# A nanobody against Turicibacter gamma-glutamylcyclotransferase

The surface that this nanobody covered on gamma-glutamylcyclotransferase from Turicibacter comprised a helical stretch bearing proline, valine and isoleucine, and neighbouring loops that mixed nonpolar side chains with glutamates. All structures and binding outcomes here were computed, and none was tested by experiment.

Target sequence: MLTHQENELPIFVYGTLMLGERNYIDILHENLEHHEAASVKGELYYYRKEDYPALADGIHTVKGQLFYVKNLDKVLPPLDVIEGYIAPNHPENMYDRKILDVKTASGEIKKAYAYVINPRLIELEPNEFSLMETRCWKTFKG

Starting nanobody: EVQLVESGGGLVQAGGSLRLSCVASGITISGKAFAWYRQPPGNERDWVATIVKGGSGYADSVKGRFTVSRDNAKNTLYLQMNSLEPEDTATYYCWDPKRNIWGQGTLVTVSS

The two are predicted to dock like this:
């Protein structure tokens, strides 16, 4: 359940949810007001088994997009399903939905939702995850 | 090709139960996230339930009445629906969110 303040945050996307990617779904498109290039501190892994990226904790710069959406309470539930987010702090979440500091192209820092992989998933299948040295899904895909 | 095929829908009286099935082909369901959605007549699709490895989540409107599960050996997802109400009338879909693949749907009609 979102608080009033949390219902106004943008969404940082770094993989299949980005513009032009396979999970840029209609509800997101219909409510997207504007977007800009952005980055977060972290690490980016490629999951070869399912062909998608995974954002993890780290000290490097991970590139993505910052989405400013209306009707966030209608947009987040299908994104939660896509990312396998069940509930806050649920031990079986595939990805956790967190609020991160996101750096815009102008250098401004904003709070945004982002989906961060549960480290348990990497630990379960370490050979299926490889580091994306570019830390950018668009560049990795070509 | 990945396909999802729902079945088990039909007409049931209020208070009754149904179990829906979603048979997957072209992928193995074990350890993957899947969801059930429903579309009431003339309305948008609404989230019903999500199943992930080791866990499940439910919309408030169905908590305690519906249970999502899977049988990995049969490559099949299930939605057990108990204590059905007329408001549960909808076409029910299963969804593979990572591949953005939907089944064709199965109609559930709950009469009073």
């Amino acid at each position: 359940m979102l608080t009033h303040q949390e219902n106004e945050l943008p969404i940082f996307v770094y993989g299949t949810l980005m513009l032009g990617e396979r999970n840029y779904i209609d509800i997101l498109h219909e409510n997207l007001e504007h977007h800009e290039a952005a980055s977060v501190k972290g690490e980016l892994y490629y999951y070869r088994k399912e062909d998608y990226p995974a954002l993890a904790d780290g000290i490097h710069t991970v590139k993505g997009q910052l989405f400013y959406v209306k009707n966030l309470d209608k947009v987040l539930p299908p994104l939660d399903v896509i990312e396998g987010y069940i509930a806050p702090n649920h031990p079986e979440n595939m990805y956790d939905r967190k609020i991160l500091d996101v750096k815009t192209a102008s250098g401004e820092i904003k709070k945004a939702y982002a989906y961060v992989i549960n480290p348990r998933l990497i630990e379960l299948e370490p050979n299926e995850f490889s580091l994306m040295e570019t830390r950018c899904w668009k560049t990795f895909k070509g | 090709e990945v396909q999802l095929v729902e079945s088990g829908g039909g007409l049931v009286q209020a208070g009754g139960s149904l179990r829906l099935s979603c048979v997957a082909s072209g992928i193995t369901i074990s350890g993957k996230a899947f969801a059930w959605y429903r579309q009431p007549p003339g309305n948008e699709r609404d989230w019903v339930a999500t199943i992930v490895k080791g866990g499940s989540g439910y919309a408030d409107s169905v908590k305690g009445r519906f249970t999502v599960s899977r049988d990995n050996a049969k490559n099949t997802l299930y939605l057990q629906m108990n204590s059905l109400e007329p408001e549960d009338t909808a076409t029910y879909y299963c969804w593979d969110p990572k591949r953005n693949i939907w089944g064709q749907g199965t109609l559930v009609t709950v009469s009073s």

Residues are numbered sequentially along each chain, not by an antibody convention.

In the starting model, the binder's Trp47, Trp95 and Pro97 lay against the target's helix, and its Val52 against the following loop. Its Lys32 and Arg99 formed salt bridges with the target's Glu50, and its Lys98 with the target's Glu83. Each variant was made from, and compared with, the best design up to that point, called the parent.

## Alanine 33 to proline and lysine 53 to glycine

Ala33, in CDR1, grazed the target's Val81, Gly84 and Met94, while Lys53, in CDR2, grazed its Glu92 and Leu124. With proline and glycine in their places, the variant was predicted to bind tighter, and it became the parent.

Pro33 rested against the target's Met94, and the binder's Gly54 gained a backbone hydrogen bond to the target's Glu92. The binder's Lys32 and Trp47 lost their contacts with target residues Glu50 and Val81, respectively. Better nonpolar contact or a more adaptable CDR2 could have helped, but this variant could not separate the two.

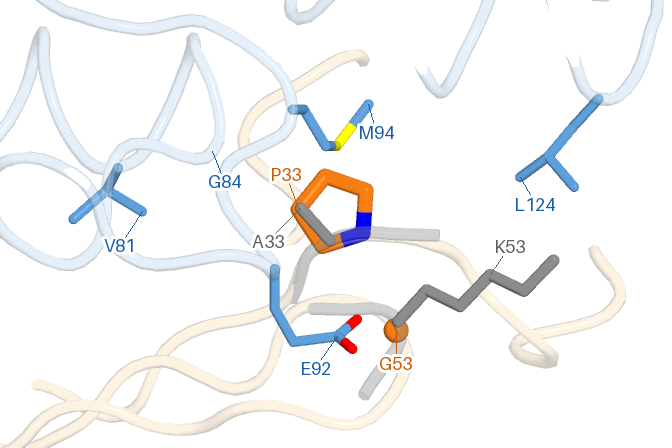
Alanine 33 to proline and lysine 53 to glycine, with old side chains gray, new ones orange, and target residues including Glu92 and Met94 blue. Dashes in these pictures mark polar contacts in a single prediction; the text follows the consensus of the predictions, so the two can differ.

## Glycine 57 to asparagine

Gly57, in CDR2, made only slight contact with the target's Ile86. Predicted affinity following its replacement by asparagine turned out essentially unchanged, and the parent was kept.

Asn57 lay against that isoleucine and hydrogen-bonded to its backbone. The cost of stripping water from the amide may have offset these gains.

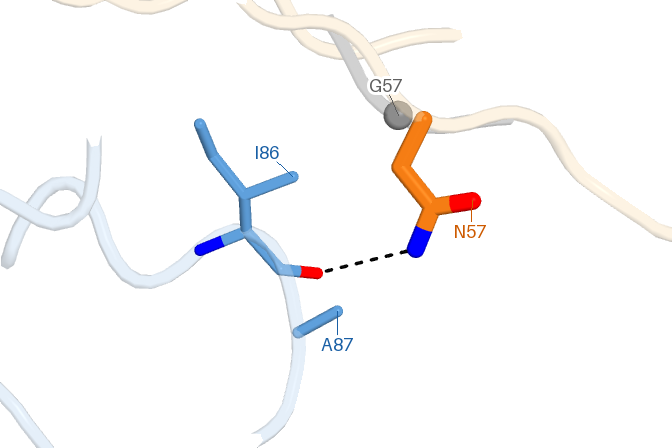
Glycine 57 to asparagine, beside the target's Ile86 and Ala87.

## Proline 97 to phenylalanine and asparagine 100 to tyrosine

In CDR3, Pro97 sat against the target's Val81 and Ile82, and Asn100 brushed its Arg22, Asn23 and Ile25. The modelled complex suggested that phenylalanine and tyrosine at these positions greatly loosened binding.

The variant could not be placed reliably on the target. Either aromatic ring may have been too bulky, and losing proline may also have relaxed the loop.

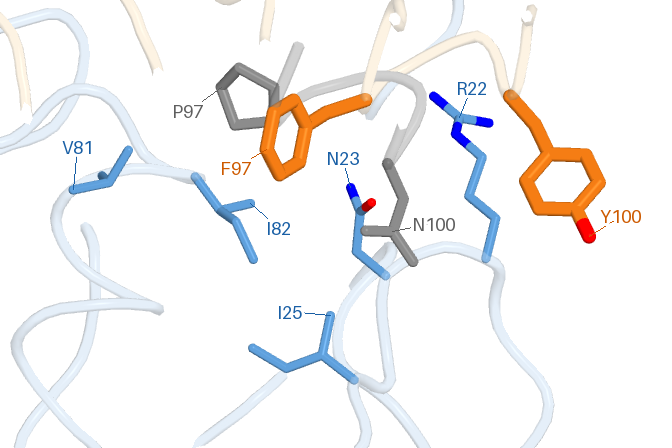
Proline 97 to phenylalanine and asparagine 100 to tyrosine, with the target's Asn23, Val81 and Ile82.

## Valine 52 to leucine

Val52, in CDR2, nestled against the target's Gly84, Ile86 and Met94. The model suggested that leucine left affinity far lower than before.

Leu52 still reached Met94, but met the target's Ile82 in place of Gly84 and Ile86. Since both side chains are hydrophobic, shape was the likely cause: the longer leucine apparently could not sit where the compact valine had.

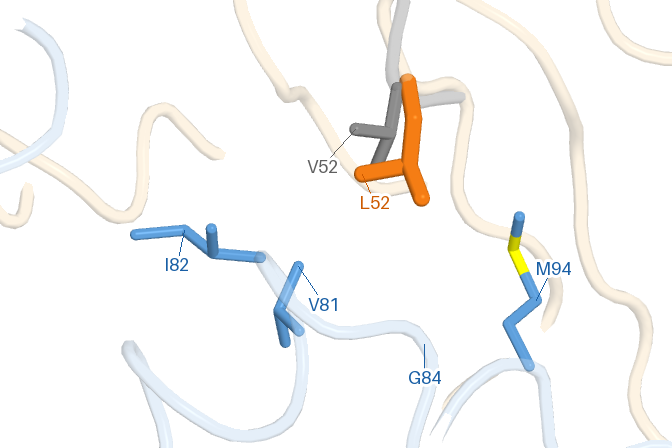
Valine 52 to leucine near the target's Ile82, Gly84 and Met94, with the old binder laid onto the new pose.

## Glycine 54 to asparagine and lysine 98 to threonine

Gly54 hydrogen-bonded through its backbone to the target's Glu92. Lys98, in CDR3, lay along the target's Tyr52 and hydrogen-bonded to the backbone of its Ile82. The variant with asparagine and threonine was predicted to bind about as well as the parent, which was retained.

Asn54 preserved the backbone bond, whereas Thr98 only skimmed the target's Arg22, Asn23 and Glu50. Either the lysine contacts were worth little here or the asparagine compensated for them.

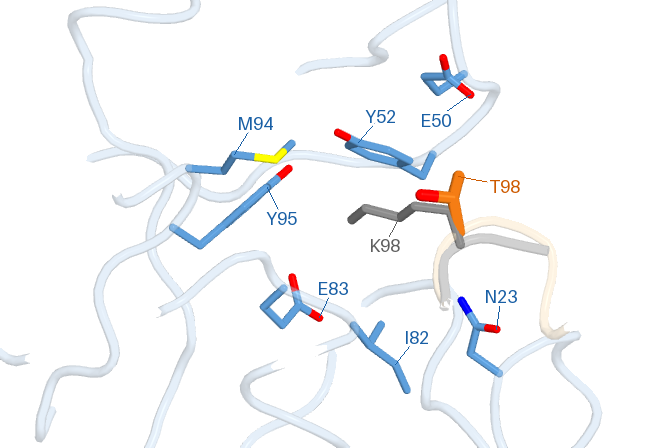
Lysine 98 to threonine, with target residues including Glu50, Tyr52 and Ile82.

## Proline 33 to aspartate and glycine 53 to glutamine

Pro33 leaned on the target's Met94, and Gly53 lay at the fringe of its Glu92. Computed affinity following the change to aspartate and glutamine turned out much lower.

No dependable binding arrangement emerged. A carboxylate would be poorly suited to a nonpolar contact on this acidic surface, although the glutamine may have contributed.

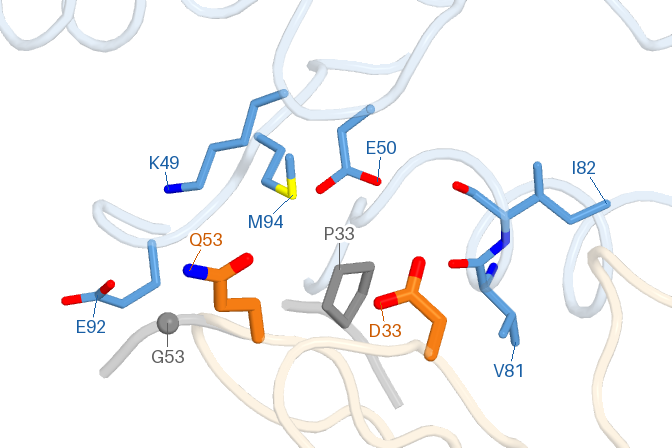
Proline 33 to aspartate and glycine 53 to glutamine, with target residues including Glu92 and Met94.

## Serine 56 to proline and lysine 98 to serine

Ser56, in CDR2, lightly touched the target's Ile86 and His90, while Lys98 engaged its Tyr52 and Ile82. The modelled complex suggested that proline at 56 with serine at 98 loosened binding sharply.

The binder's position became uncertain. Because the similar threonine had been tolerated at 98, distortion of CDR2 by proline was the likelier, though unproven, cause.

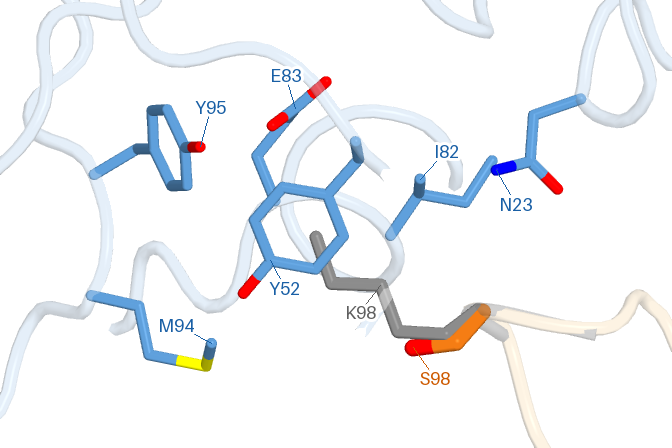
Lysine 98 to serine near the target's Tyr52, Ile82 and Glu83, with the variant laid onto the earlier design's pose.

## Glycine 57 to tyrosine and asparagine 100 to histidine

Gly57 bordered the target's Ile86, and Asn100 its Arg22, Asn23 and Ile25, all loosely. The model suggested that tyrosine and histidine, respectively, left affinity far below the parent's.

No convincing complex was obtained. Position 57 had accepted asparagine, but a large ring there or at 100 may have crowded the interface.

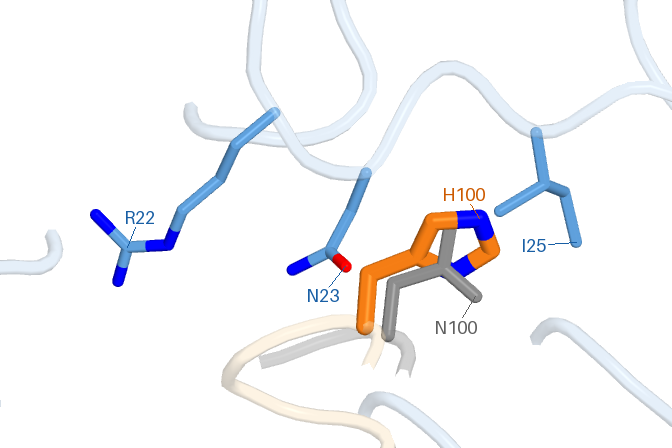
Asparagine 100 to histidine, beside the target's Arg22, Asn23 and Ile25.

## Glycine 54 to glutamate

Gly54 held the target's Glu92 through a backbone hydrogen bond. The glutamate variant was predicted to bind tighter, and it became the parent.

Glu54 kept the same bond, and the binder's Ala35 lost contact with the target's Val81. These contacts did not explain the gain, particularly with a new negative charge so near a target glutamate.

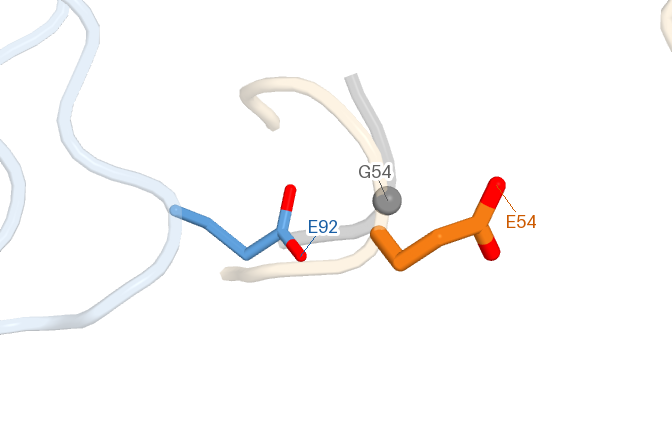
Glycine 54 to glutamate, beside the target's Glu92.

## Proline 33 to alanine

Pro33 rested against the target's Met94. Predicted affinity following a return to alanine turned out lower, so proline stayed.

Ala33 only grazed the target's Val81, Gly84 and Met94, and renewed contact between the binder's Ala35 and that valine did not compensate. This single substitution isolated the value of proline, whose ring probably supplied both nonpolar surface and backbone rigidity.

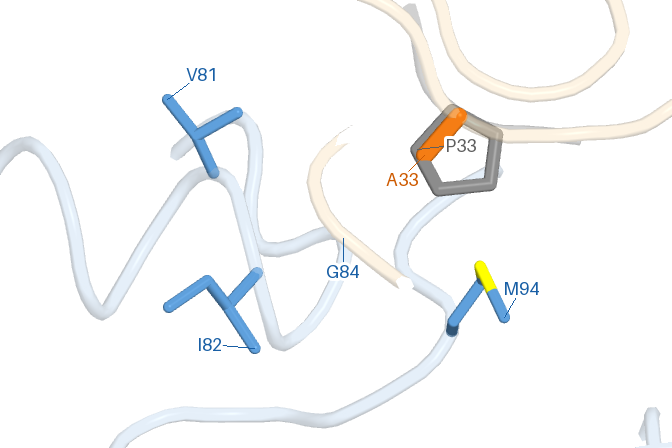
Proline 33 to alanine, with the target's Val81, Ile82, Gly84 and Met94.

## Valine 52 to glutamine and serine 56 to glycine

Val52 fitted against the target's Gly84, Ile86 and Met94, with Ser56 at the margin of its Ile86 and His90. The modelled complex suggested that glutamine and glycine at these positions severely loosened binding.

The variant found no well-defined placement. Glutamine, like leucine, is longer than valine, and it is polar as well, so a poor fit at 52 was plausible. The glycine may also have destabilised the loop.

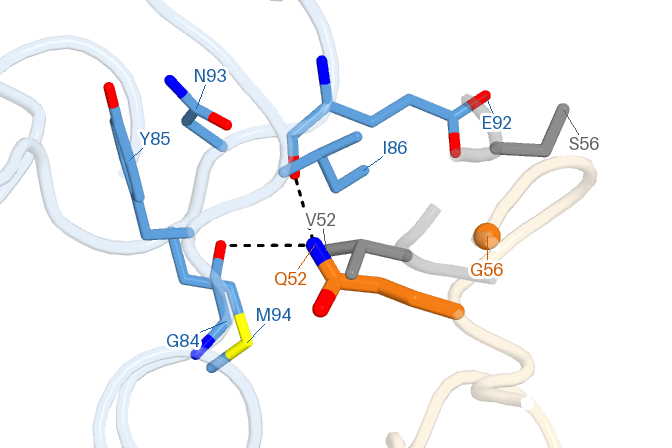
Valine 52 to glutamine and serine 56 to glycine, with target residues including Gly84, Ile86 and Met94.

## Glycine 57 to proline

Gly57 just reached the target's Ile86. The model suggested that proline left affinity much lower than before.

Pro57 made closer contact with the isoleucine, but the binder's Glu54 lost its backbone bond to the target's Glu92. Proline probably forced an unfavourable shape on CDR2, outweighing the added contact.

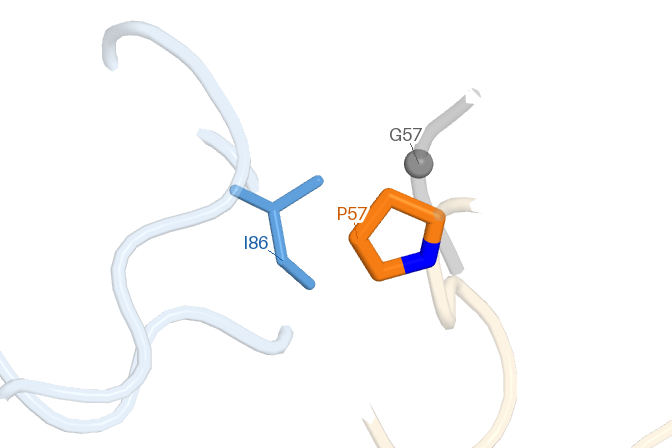
Glycine 57 to proline, beside the target's Ile86.

## Glycine 57 to asparagine and arginine 99 to asparagine

Gly57 skirted the target's Ile86, and Arg99, in CDR3, formed a salt bridge with its Glu50. With asparagine at both positions, the variant was predicted to bind tighter, and it became the parent.

Asn57 again lay against Ile86 and bonded to its backbone, while Asn99 made no lasting contact. The binder's Pro33, Ala35 and Trp47 gained contacts with the target's Gly84, Val81 and Pro77, respectively. Hydrogen bonds from the binder's Glu54 and Lys98 to the target's Glu92 and Ile82 disappeared, and Lys98 now paired with the target's Glu50.

The binder seemed to have settled more closely onto the nonpolar surface. Asn57 alone had been neutral, but in a parent lacking Glu54, so neither substitution could take sole credit.

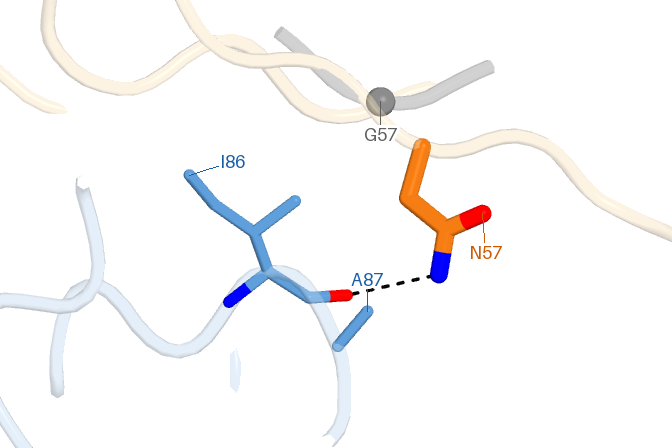
Glycine 57 to asparagine, with the target's Ile86 and Ala87.

## Alanine 35 to phenylalanine and tryptophan 95 to glutamine

Ala35, in CDR1, met the target's Val81, and Trp95, in CDR3, covered its Pro78, Val81 and Ile82. Computed affinity following the change to phenylalanine and glutamine turned out far lower.

The complex could not be modelled with confidence. Glutamine removed a broad hydrophobic face from the helix, and phenylalanine may have overfilled the space alanine had occupied. Either could have sufficed.

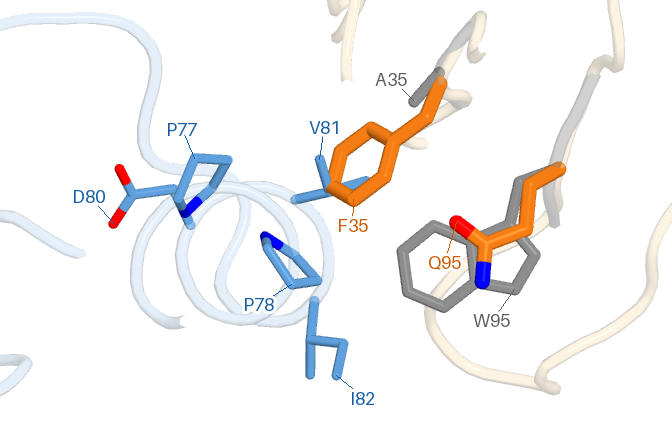
Tryptophan 95 to glutamine and alanine 35 to phenylalanine near the target's Pro78, Val81 and Ile82, with the variant laid onto the earlier design's pose.

## Phenylalanine 34 to tryptophan and proline 97 to lysine

Phe34, in CDR1, had marginal contact with the target's Val81, while Pro97 pressed against its Val81 and Ile82. The modelled complex suggested that tryptophan at 34 with lysine at 97 greatly loosened binding.

As when Pro97 was last replaced, no trustworthy placement resulted. A flexible, charged side chain would suit this hydrophobic spot poorly, though the larger tryptophan might also have disturbed the binder's fold.

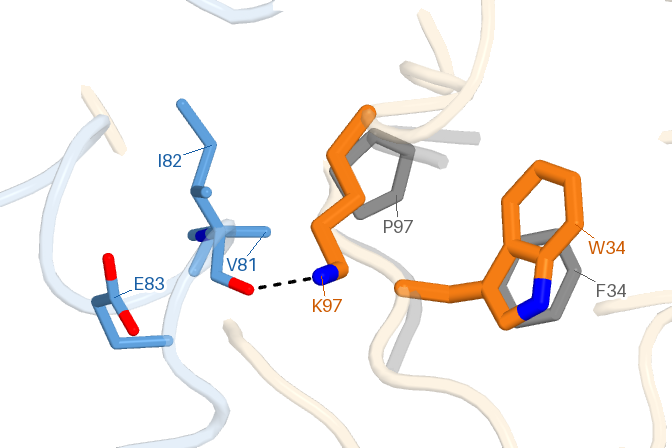
Proline 97 to lysine and phenylalanine 34 to tryptophan, with the target's Val81, Ile82 and Glu83.

## Proline 33 to alanine and lysine 98 to alanine

Pro33 now lay against the target's Gly84 and Met94, and Lys98 formed a salt bridge with its Glu50. The model suggested that alanine at both positions left affinity far lower than before.

Ala33 merely brushed the target's Val81 and Gly84, and Ala98 made no persistent contact. The drop exceeded that for Ala33 alone in an earlier parent, hinting that the lysine mattered more once Arg99 no longer paired with the target's Glu50.

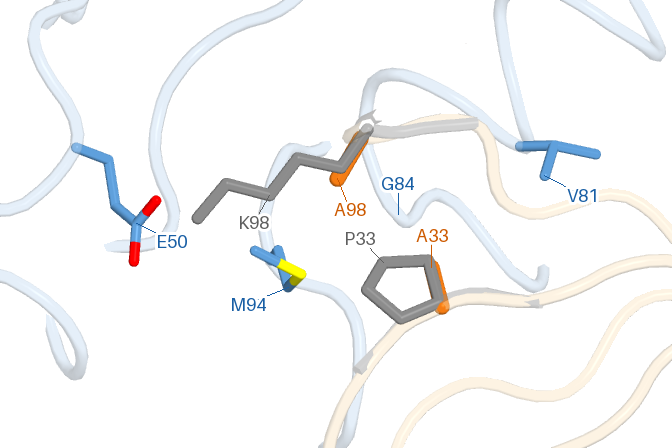
Proline 33 to alanine and lysine 98 to alanine, with the target's Glu50, Val81, Gly84 and Met94.

## Threonine 28 to asparagine and phenylalanine 34 to methionine

In CDR1, Thr28 had no regular contact with the target, and Phe34 only grazed its Val81. The variant with asparagine and methionine was predicted to bind about the same as the parent, which was retained.

Asn28 stayed clear of the target and Met34 remained just as marginal, which probably explained the small effect.

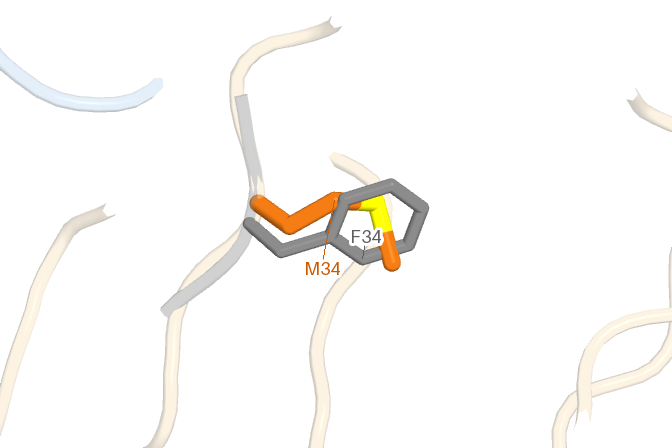
Threonine 28 is not shown in this view of phenylalanine 34 to methionine, where no target residue was close enough to draw.

## The resulting design

The best design carried Pro33, Gly53, Glu54, Asn57 and Asn99. It was predicted to bind far more tightly than the starting nanobody, with a confidently modelled interface.

Final nanobody: EVQLVESGGGLVQAGGSLRLSCVASGITISGKPFAWYRQPPGNERDWVATIVGEGSNYADSVKGRFTVSRDNAKNTLYLQMNSLEPEDTATYYCWDPKNNIWGQGTLVTVSS

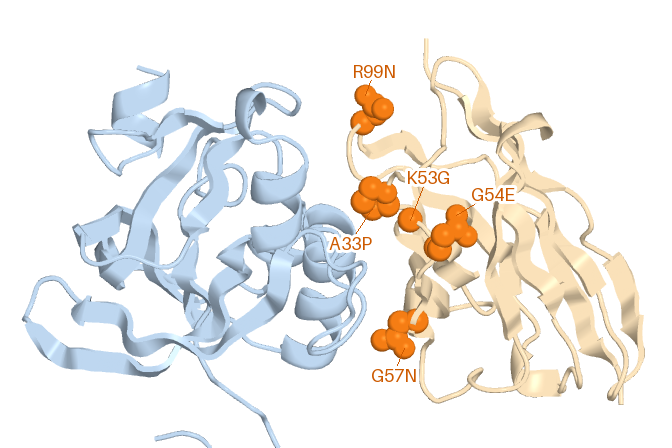
The final complex, with the target pale blue, the binder pale orange, and side chains that differ from the start as orange spheres.

## What the target wants from a binder

The predictions favoured close, mostly nonpolar coverage of the target's helix. The binder's Trp95 spread over Pro78, Val81 and Ile82 there, supported by Pro97, the small Ala35 and Thr50, and the framework's Trp47. Against the target's loop residues Gly84, Ile86 and Met94, they favoured compact side chains: proline over alanine at 33 and valine over leucine at 52, the clearest preferences at the interface that single substitutions established.

Polar contacts bordered this patch. The binder's Asn57 bonded to the backbone of the target's Ile86, and its Asp46 and Lys98 paired with the target's Lys74 and Glu50, respectively. The predictions supported keeping a positive side chain within reach of that glutamate, although Arg99 was dispensable in the final combination. They also favoured glutamate at 54, for no evident structural reason.

They disfavoured a longer side chain at 52 and proline at 57. Less certainly, since the substitutions came in pairs, they disfavoured charged or polar residues at 33, 95 and 97, proline at 56, and bulky rings at 35, 57, 97 and 100.